The target is a MerR family transcriptional regulator from Actinomycetes, possibly a single domain of it.

Target sequence: MLSIGEFARLAGVSVRMLRHYDRLGLLRPERVDLHSGYRRYAAAQLERANQLVALKDLGFTLEQVGVLLDDGVDAAARD

Starting nanobody, numbered sequentially along the chain: QVQLQESGGGLVQTGGSLRLSCKASGRTGPIILIAWSRQAPGKQREFVASIESRSGRTYYSGSVKGRFTVSRDNAKETVYLQMNDLKPEDSAVYYCAALARGPRGYVSPKLLYWGRGTQVTVSS

Computed backbone of the complex, before any changes:
């Protein structure tokens, strides 16, 4: 499990952007510690983060990214 | 590295049609997605249409749905954008982009490759 800071560095995004993705439901932490409130990310979630960054660079809105990742891009990425 | 070359842009009257082509050459890994984006002066780049390499599934922005069609000719390694019923608001530089698969199946921003763009101008 990775801290939000460690995950942000590996994904190449800001911590603020990760919190934004969490709020929008685009990329939620694997776990949130009930006592401390720390967000914990699995290394496997880096694939989703990289997809979000790439689709945003193509000019998709975050709403469009959500639709694509639910419907098609995740399936293509698993091939 | 992937290199992308767009063609087919030009000047057309409102209601007209154009067909853009995007030819891919070179490789660093399998291509996951080919997309068309466009950018008008003073505006942010916006998504237009895309096609997934394996499934062939297509996606369109709301502003072009029903008017534009993306397709792929695998034998020619070319993706097309058929643009019908063009409007002045479609005027922009159109870019194709390729999203390639990184090592071990991960997608990475550094595997996103852009073409040089082709101008489309729709007159009133």
């Amino acid at each position: 499990m990775l801290s939000i800071g460690e995950f942000a560095r590996l994904a190449g995004v800001s911590v603020r952007m990760l919190r934004h993705y969490d709020r929008l439901g685009l990329l939620r932490p694997e776990r949130v510690d009930l006592h401390s409130g720390y967000r914990r990310y699995a290394a496997a979630q880096l694939e989703r983060a990289n997809q979000l960054v790439a689709l945003k660079d193509l000019g998709f809105t975050l709403e469009q990214v959500g639709v694509l990742l639910d419907d098609g891009v995740d399936a293509a990425a698993r091939d | 590295q992937v290199q992308l070359q767009e063609s087919g842009g030009g000047l057309v009257q409102t209601g007209g049609s154009l067909r853009l082509s995007c030819k891919a050459s070179g490789r660093t890994g399998p291509i996951i997605l080919i997309a068309w984006s466009r950018q008008a002066p003073g505006k942010q780049r916006e998504f237009v249409a895309s096609i997934e390499s394996r499934s062939g599934r297509t996606y369109y922005s709301g502003s072009v749905k029903g008017r534009f069609t993306v397709s792929r000719d695998n034998a020619k390694e070319t993706v097309y954008l058929q643009m019908n019923d063009l409007k002045p608001e479609d005027s922009a530089v159109y870019y194709c982009a390729a999203l390639a698969r990184g090592p071990r199946g991960y997608v990475s921003p550094k595997l996103l490759y852009w073409g040089r763009g082709t101008q489309v101008t729709v007159s009133s």

All structures and binding effects described here were computed rather than measured.

The first mutant combined Glu52His and Arg54His in CDR2, where Glu52 had rested against the target's Gly72 and Arg54 against its Asp79. Predicted binding stayed about level, so the starting design remained the current lead. The mutant could not be placed reliably on the target, leaving the histidines' contacts unknown.

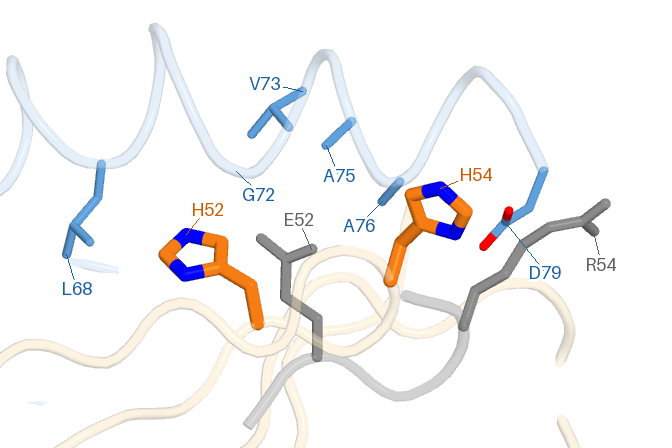
Glu52His and Arg54His near the target's Gly72 and Asp79, with old side chains in gray, new ones in orange and target residues in blue. Each close-up shows one of several predicted models, with close polar atoms joined by dashes; the text follows the consensus of the predictions, so the two can differ.

Ala97Ile and Leu99Pro altered CDR3 residues that grazed the target's Leu58 and Ala54, respectively. The binding prediction was weaker than the current lead's, and the pair was dropped. No dependable pose emerged, but proline restricts the backbone and may have distorted the loop.

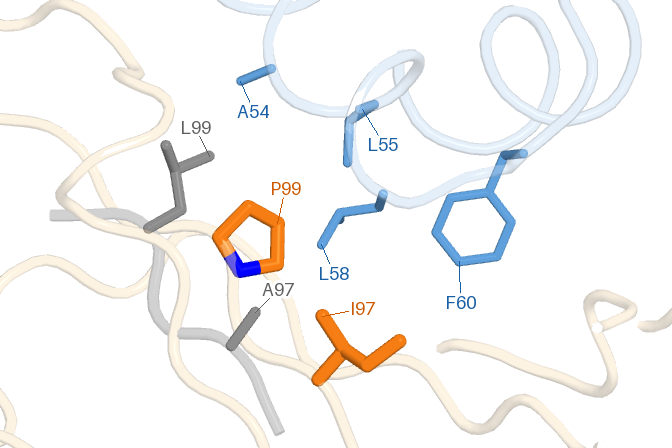
Ala97Ile and Leu99Pro near the target's Ala54 and Leu58.

Ser50Asp replaced a CDR2 serine in faint contact with the target's Phe60. Computed binding decreased, and the serine stayed. The pose was uncertain, though a charge would plausibly fit worse than serine beside a nonpolar ring.

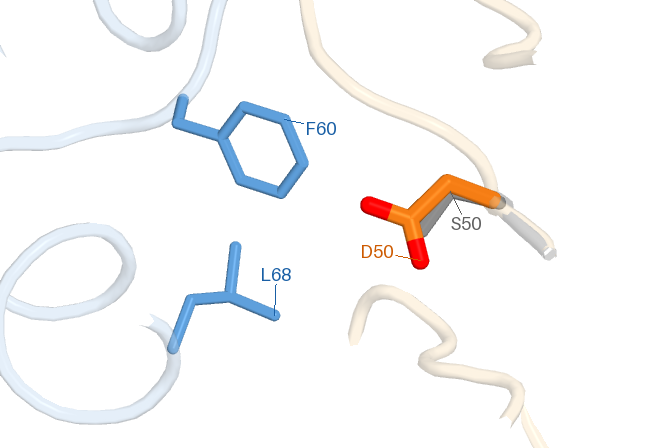
Ser50Asp, overlaid on the current lead's pose, near the target's Phe60 and Leu68.

Leu33Pro, Arg54Lys and Gly105Ser changed all three CDRs. Leu33 had brushed the target's Leu55 and Leu58, Arg54 had leaned on its Asp79, and Gly105 had just reached its Glu47. The mutant was predicted to weaken binding and was discarded. Without a reliable structure, the loss could not be traced to one substitution.

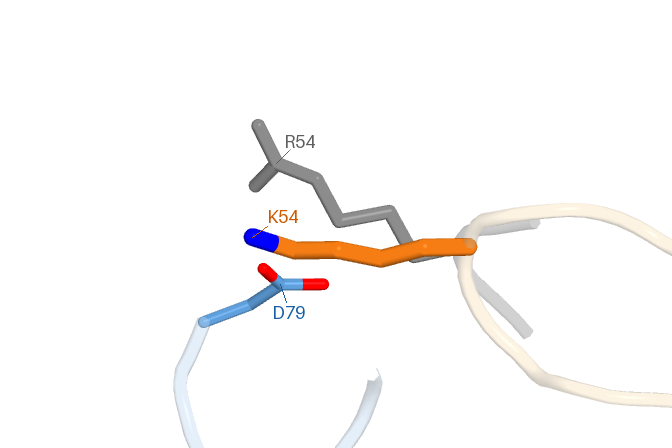
Arg54Lys, overlaid on the current lead's pose, near the target's Asp79.

Ser50Glu came with Tyr106Ser in CDR3. The old residues had lightly touched the target's Phe60 and Glu47, respectively. Relative to the current lead, the modelled association weakened, and neither was kept. The geometry was unresolved, but the result echoed the earlier acid at position 50.

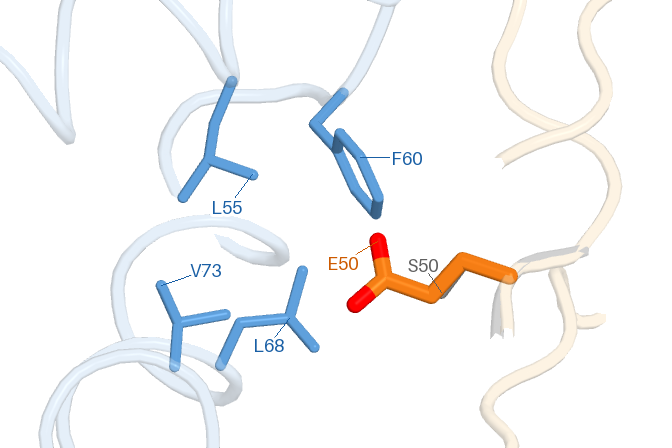
Ser50Glu, overlaid on the current lead's pose, near the target's Phe60 and Leu68.

The next mutant carried Tyr59Phe, Pro109Lys and Leu112Phe. Tyr59 in CDR2 had contacted the target's Leu68, while in CDR3 Pro109 had met its Asn50 and Val53, and Leu112 its Leu58. For predicted binding, the trio made little difference and was not adopted. Its pose was unsettled, and a level result can hide opposing effects.

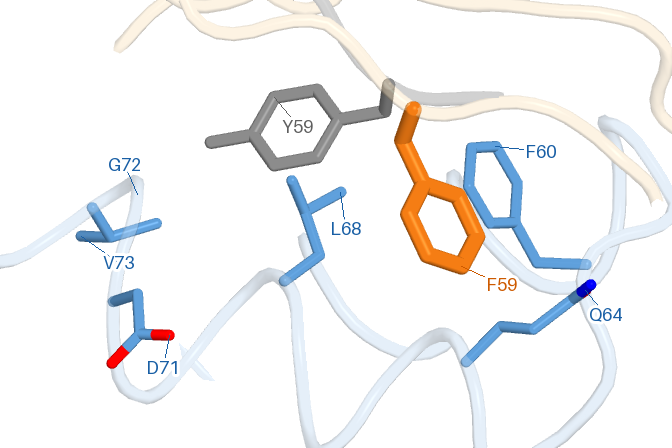
Tyr59Phe near the target's Phe60, Gln64 and Leu68.

Ser50Gly, Arg57Gly and Leu99Arg were tried together. Ser50 and Leu99 had grazed the target's Phe60 and Ala54, and Arg57 in CDR2 had hydrogen-bonded to the backbone of its Asp71. Predicted binding went down, so the current lead stood. No firm pose was found. The glycines removed side-chain contacts and Arg99 put a charge by a nonpolar residue, either of which could have hurt.

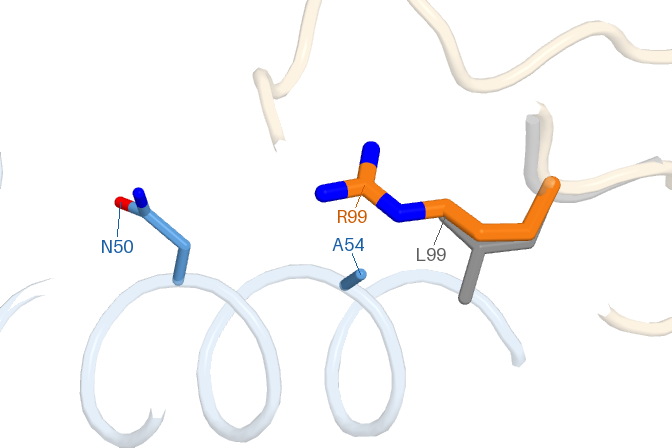
Leu99Arg, overlaid on the current lead's pose, near the target's Asn50 and Ala54.

Ala97Phe and Arg101Val both lay in CDR3. Ala97 had skimmed the target's Leu58, while Arg101 had lain against its Ala77 and Asp79, hydrogen-bonding to the Ala77 backbone. The computed verdict was weaker binding, and the mutant was set aside. Its placement was doubtful, but valine cannot make arginine's side-chain hydrogen bond, and position 97 may have had little room for bulk.

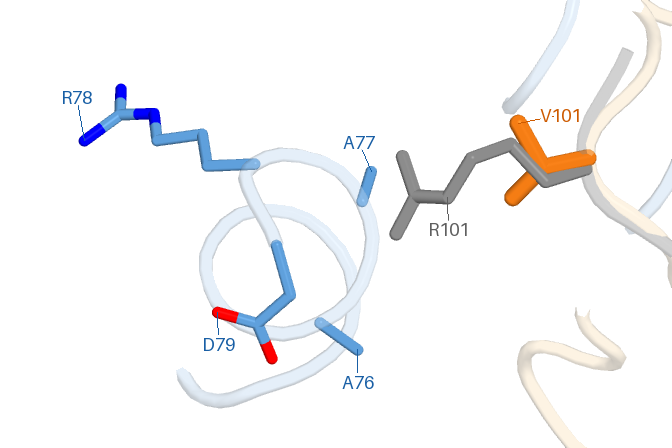
Arg101Val, overlaid on the current lead's pose, near the target's Ala77 and Asp79.

Tyr59Phe was then tested alone, removing the hydroxyl from the ring that lay against the target's Leu68. Computed binding increased, and this mutant became the current lead. Phe59 nestled against the target's Phe60, Val67 and Leu68, a hydrophobic patch that probably favored a ring with no polar group to bury. Its companions in the earlier triple mutant may have masked the benefit.

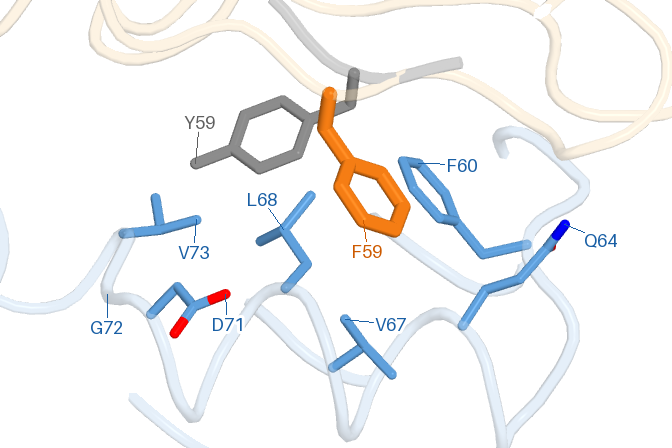
Tyr59Phe near the target's Phe60, Val67 and Leu68.

Pro30Ile, Glu52Gln and Leu99Phe were added next. Pro30 in CDR1 had no lasting target contact, Glu52 now only brushed the target's Gly72 and Val73, and Leu99 sat against its Ala54. The set was predicted to strengthen binding and became the current lead.

Ile30 still made no steady contact and Gln52 grazed the target's Leu68 and Val73, but Phe99 spread across its Gln51, Ala54, Leu55 and Val73. The pose shifted: the binder's Arg57 gained a salt bridge to the target's Asp71, Leu111 gained contacts with Asn50 and Gln51, and Pro109 left Val53. A larger ring covering a mostly nonpolar surface was a plausible cause, though no mutant isolated it.

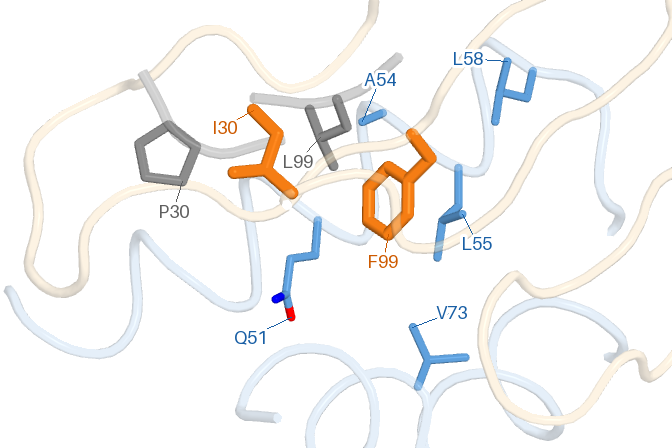
Leu99Phe and Pro30Ile, shown with the target's Gln51, Ala54, Leu55 and Val73.

Leu111Gln changed a CDR3 leucine lying on the target's helix at Asn50, Gln51 and Ala54. The modelled association weakened sharply, and leucine was retained. No trustworthy pose remained. Despite its two polar neighbors, this site apparently needed nonpolar packing more than another amide.

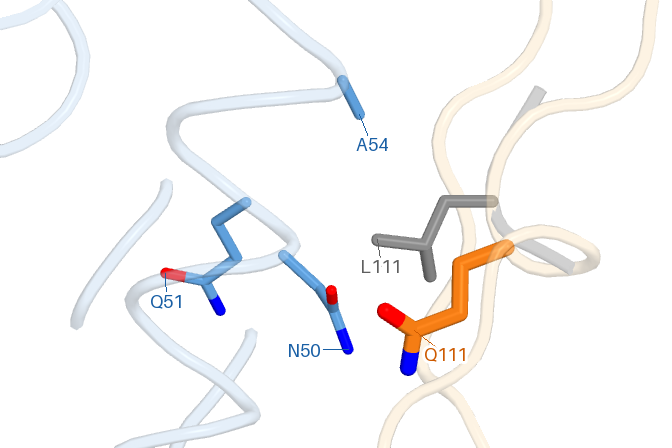
Leu111Gln near the target's Asn50, Gln51 and Ala54.

Ser50Asp was paired with Phe59Leu. Ser50 had skimmed the target's Phe60, and Phe59 had covered its Phe60, Val67 and Leu68. For predicted binding, the pair was very harmful and was rejected. The structure was uncertain. Aspartate had already fared poorly alone, so the cost of losing the ring could not be separated out.

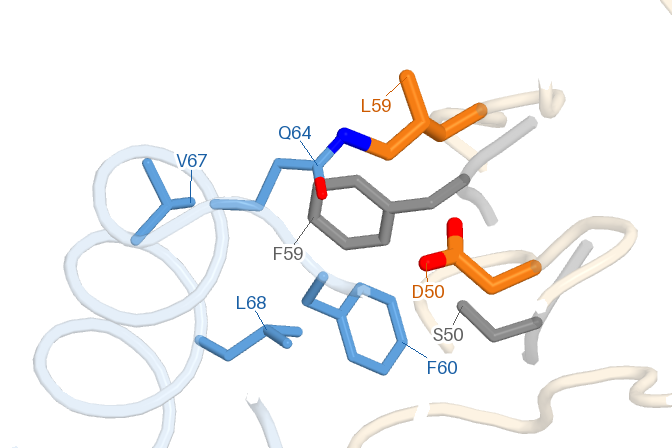
Phe59Leu and Ser50Asp near the target's Phe60, Val67 and Leu68.

Ile32Leu and Leu112Ser followed. Ile32 in CDR1 had contacted the target's Val73 and Ala77, and Leu112 its Ala54, Asp57 and Leu58. Predicted binding went up, making this the current lead. Leu32 moved onto the target's Ala76, Ser112 only grazed the leucine's former partners, and the binder's Ala97 settled against Leu58. These contacts did not clearly explain the gain, although a small polar residue may have suited the neighboring Asp57.

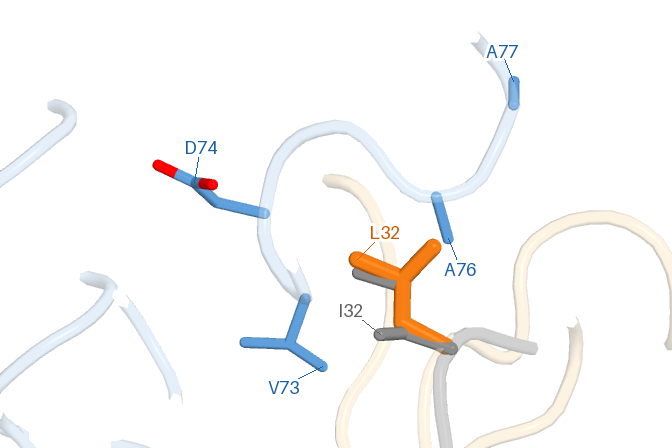
Ile32Leu near the target's Val73, Ala76 and Ala77.

Leu33Tyr, Gln52Leu and Leu111Ile came together. Leu33 had been resting on the target's Phe60 and Leu68, Gln52 on its Val73, and Leu111 on its Asn50, Gln51 and Ala54. The binding prediction fell far below the current lead's, and none was kept. With no credible pose, crowding by tyrosine or by isoleucine's branch near the backbone was only a possible explanation.

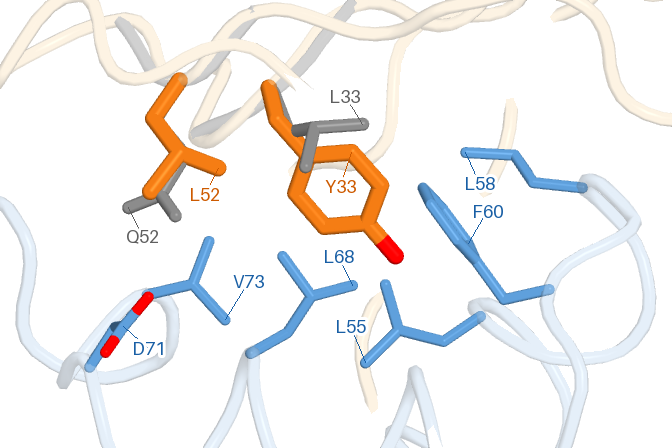
Leu33Tyr and Gln52Leu, overlaid on the current lead's pose, near the target's Phe60, Leu68 and Val73.

Leu32Phe and Pro109Ala replaced residues touching the target's Ala76 and Asn50, respectively. Computed binding decreased steeply, and the current lead was unchanged. The mutant's placement was unreliable. The ring may have been too large, or CDR3 may have depended on proline's rigidity.

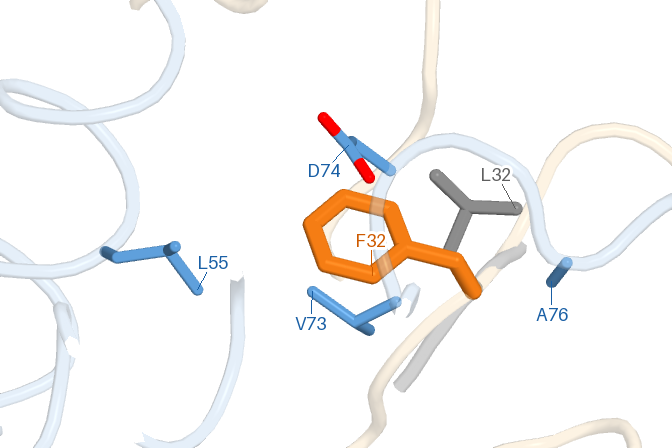
Leu32Phe, overlaid on the current lead's pose, near the target's Val73 and Ala76.

Gly29Phe was combined with Leu111Met. Gly29 in CDR1 had no persistent target contact, while Leu111 lay on the target's Asn50, Gln51 and Ala54. This mutant was predicted to strengthen binding greatly and became the current lead.

Phe29 also made no steady contact, and Met111 kept the target's Asn50 and Gln51. The binder's Gln52 gained packing on Leu68, and Ser112 on Ala54 and Asp57. Meanwhile its Leu32 and Ala97 lost their packing on Ala76 and Leu58, and Val107 lost a backbone hydrogen bond to Asn50. Flexible, nonpolar methionine may have let CDR3 settle better, or Phe29 may have reshaped CDR1; the contacts did not distinguish these explanations.

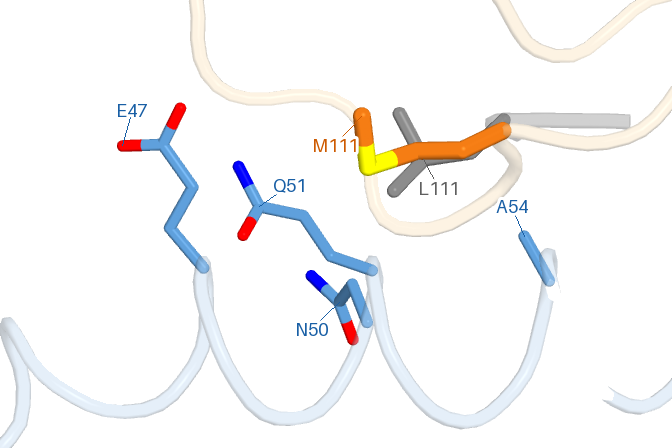
Leu111Met near the target's Asn50, Gln51 and Ala54.

That mutant was the best overall, with a confidently modelled interface and far better predicted binding than the starting design. It carried Gly29Phe, Pro30Ile, Ile32Leu, Glu52Gln, Tyr59Phe, Leu99Phe, Leu111Met and Leu112Ser.

Final sequence: QVQLQESGGGLVQTGGSLRLSCKASGRTFIILLIAWSRQAPGKQREFVASIQSRSGRTFYSGSVKGRFTVSRDNAKETVYLQMNDLKPEDSAVYYCAAFARGPRGYVSPKMSYWGRGTQVTVSS

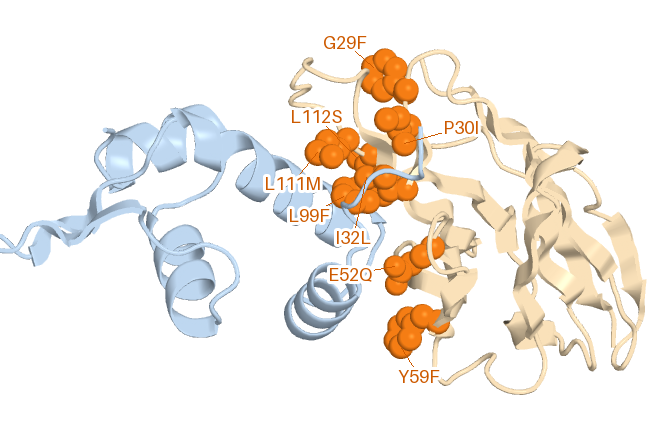
The whole final complex, with the target in pale blue, the binder in pale orange and side chains that differ from the start as orange spheres.

Against this target, the predictions favored a nonpolar center with polar contacts at its edges. The binder's Phe99 covered the target's Gln51, Ala54, Leu55 and Val73, its Leu33 and framework Phe47 met Phe60, and its flexible Met111 lay along Asn50 and Gln51. Phenylalanine was preferred over tyrosine at binder position 59, the only gain shown in isolation, although that ring finally rested on the target's Gln64. At the edges, the binder's Arg57 formed a salt bridge with Asp71, while small, polar Ser112 and framework Trp114 hydrogen-bonded to Asp57.

The predictions argued most directly against aspartate at binder position 50, where serine was best kept, and against polar glutamine at 111. More tentatively, since these came only in combinations, they disfavored proline or arginine at 99, bulk at 97, aromatic rings at 32 and 33, and loss of Arg57 or Arg101.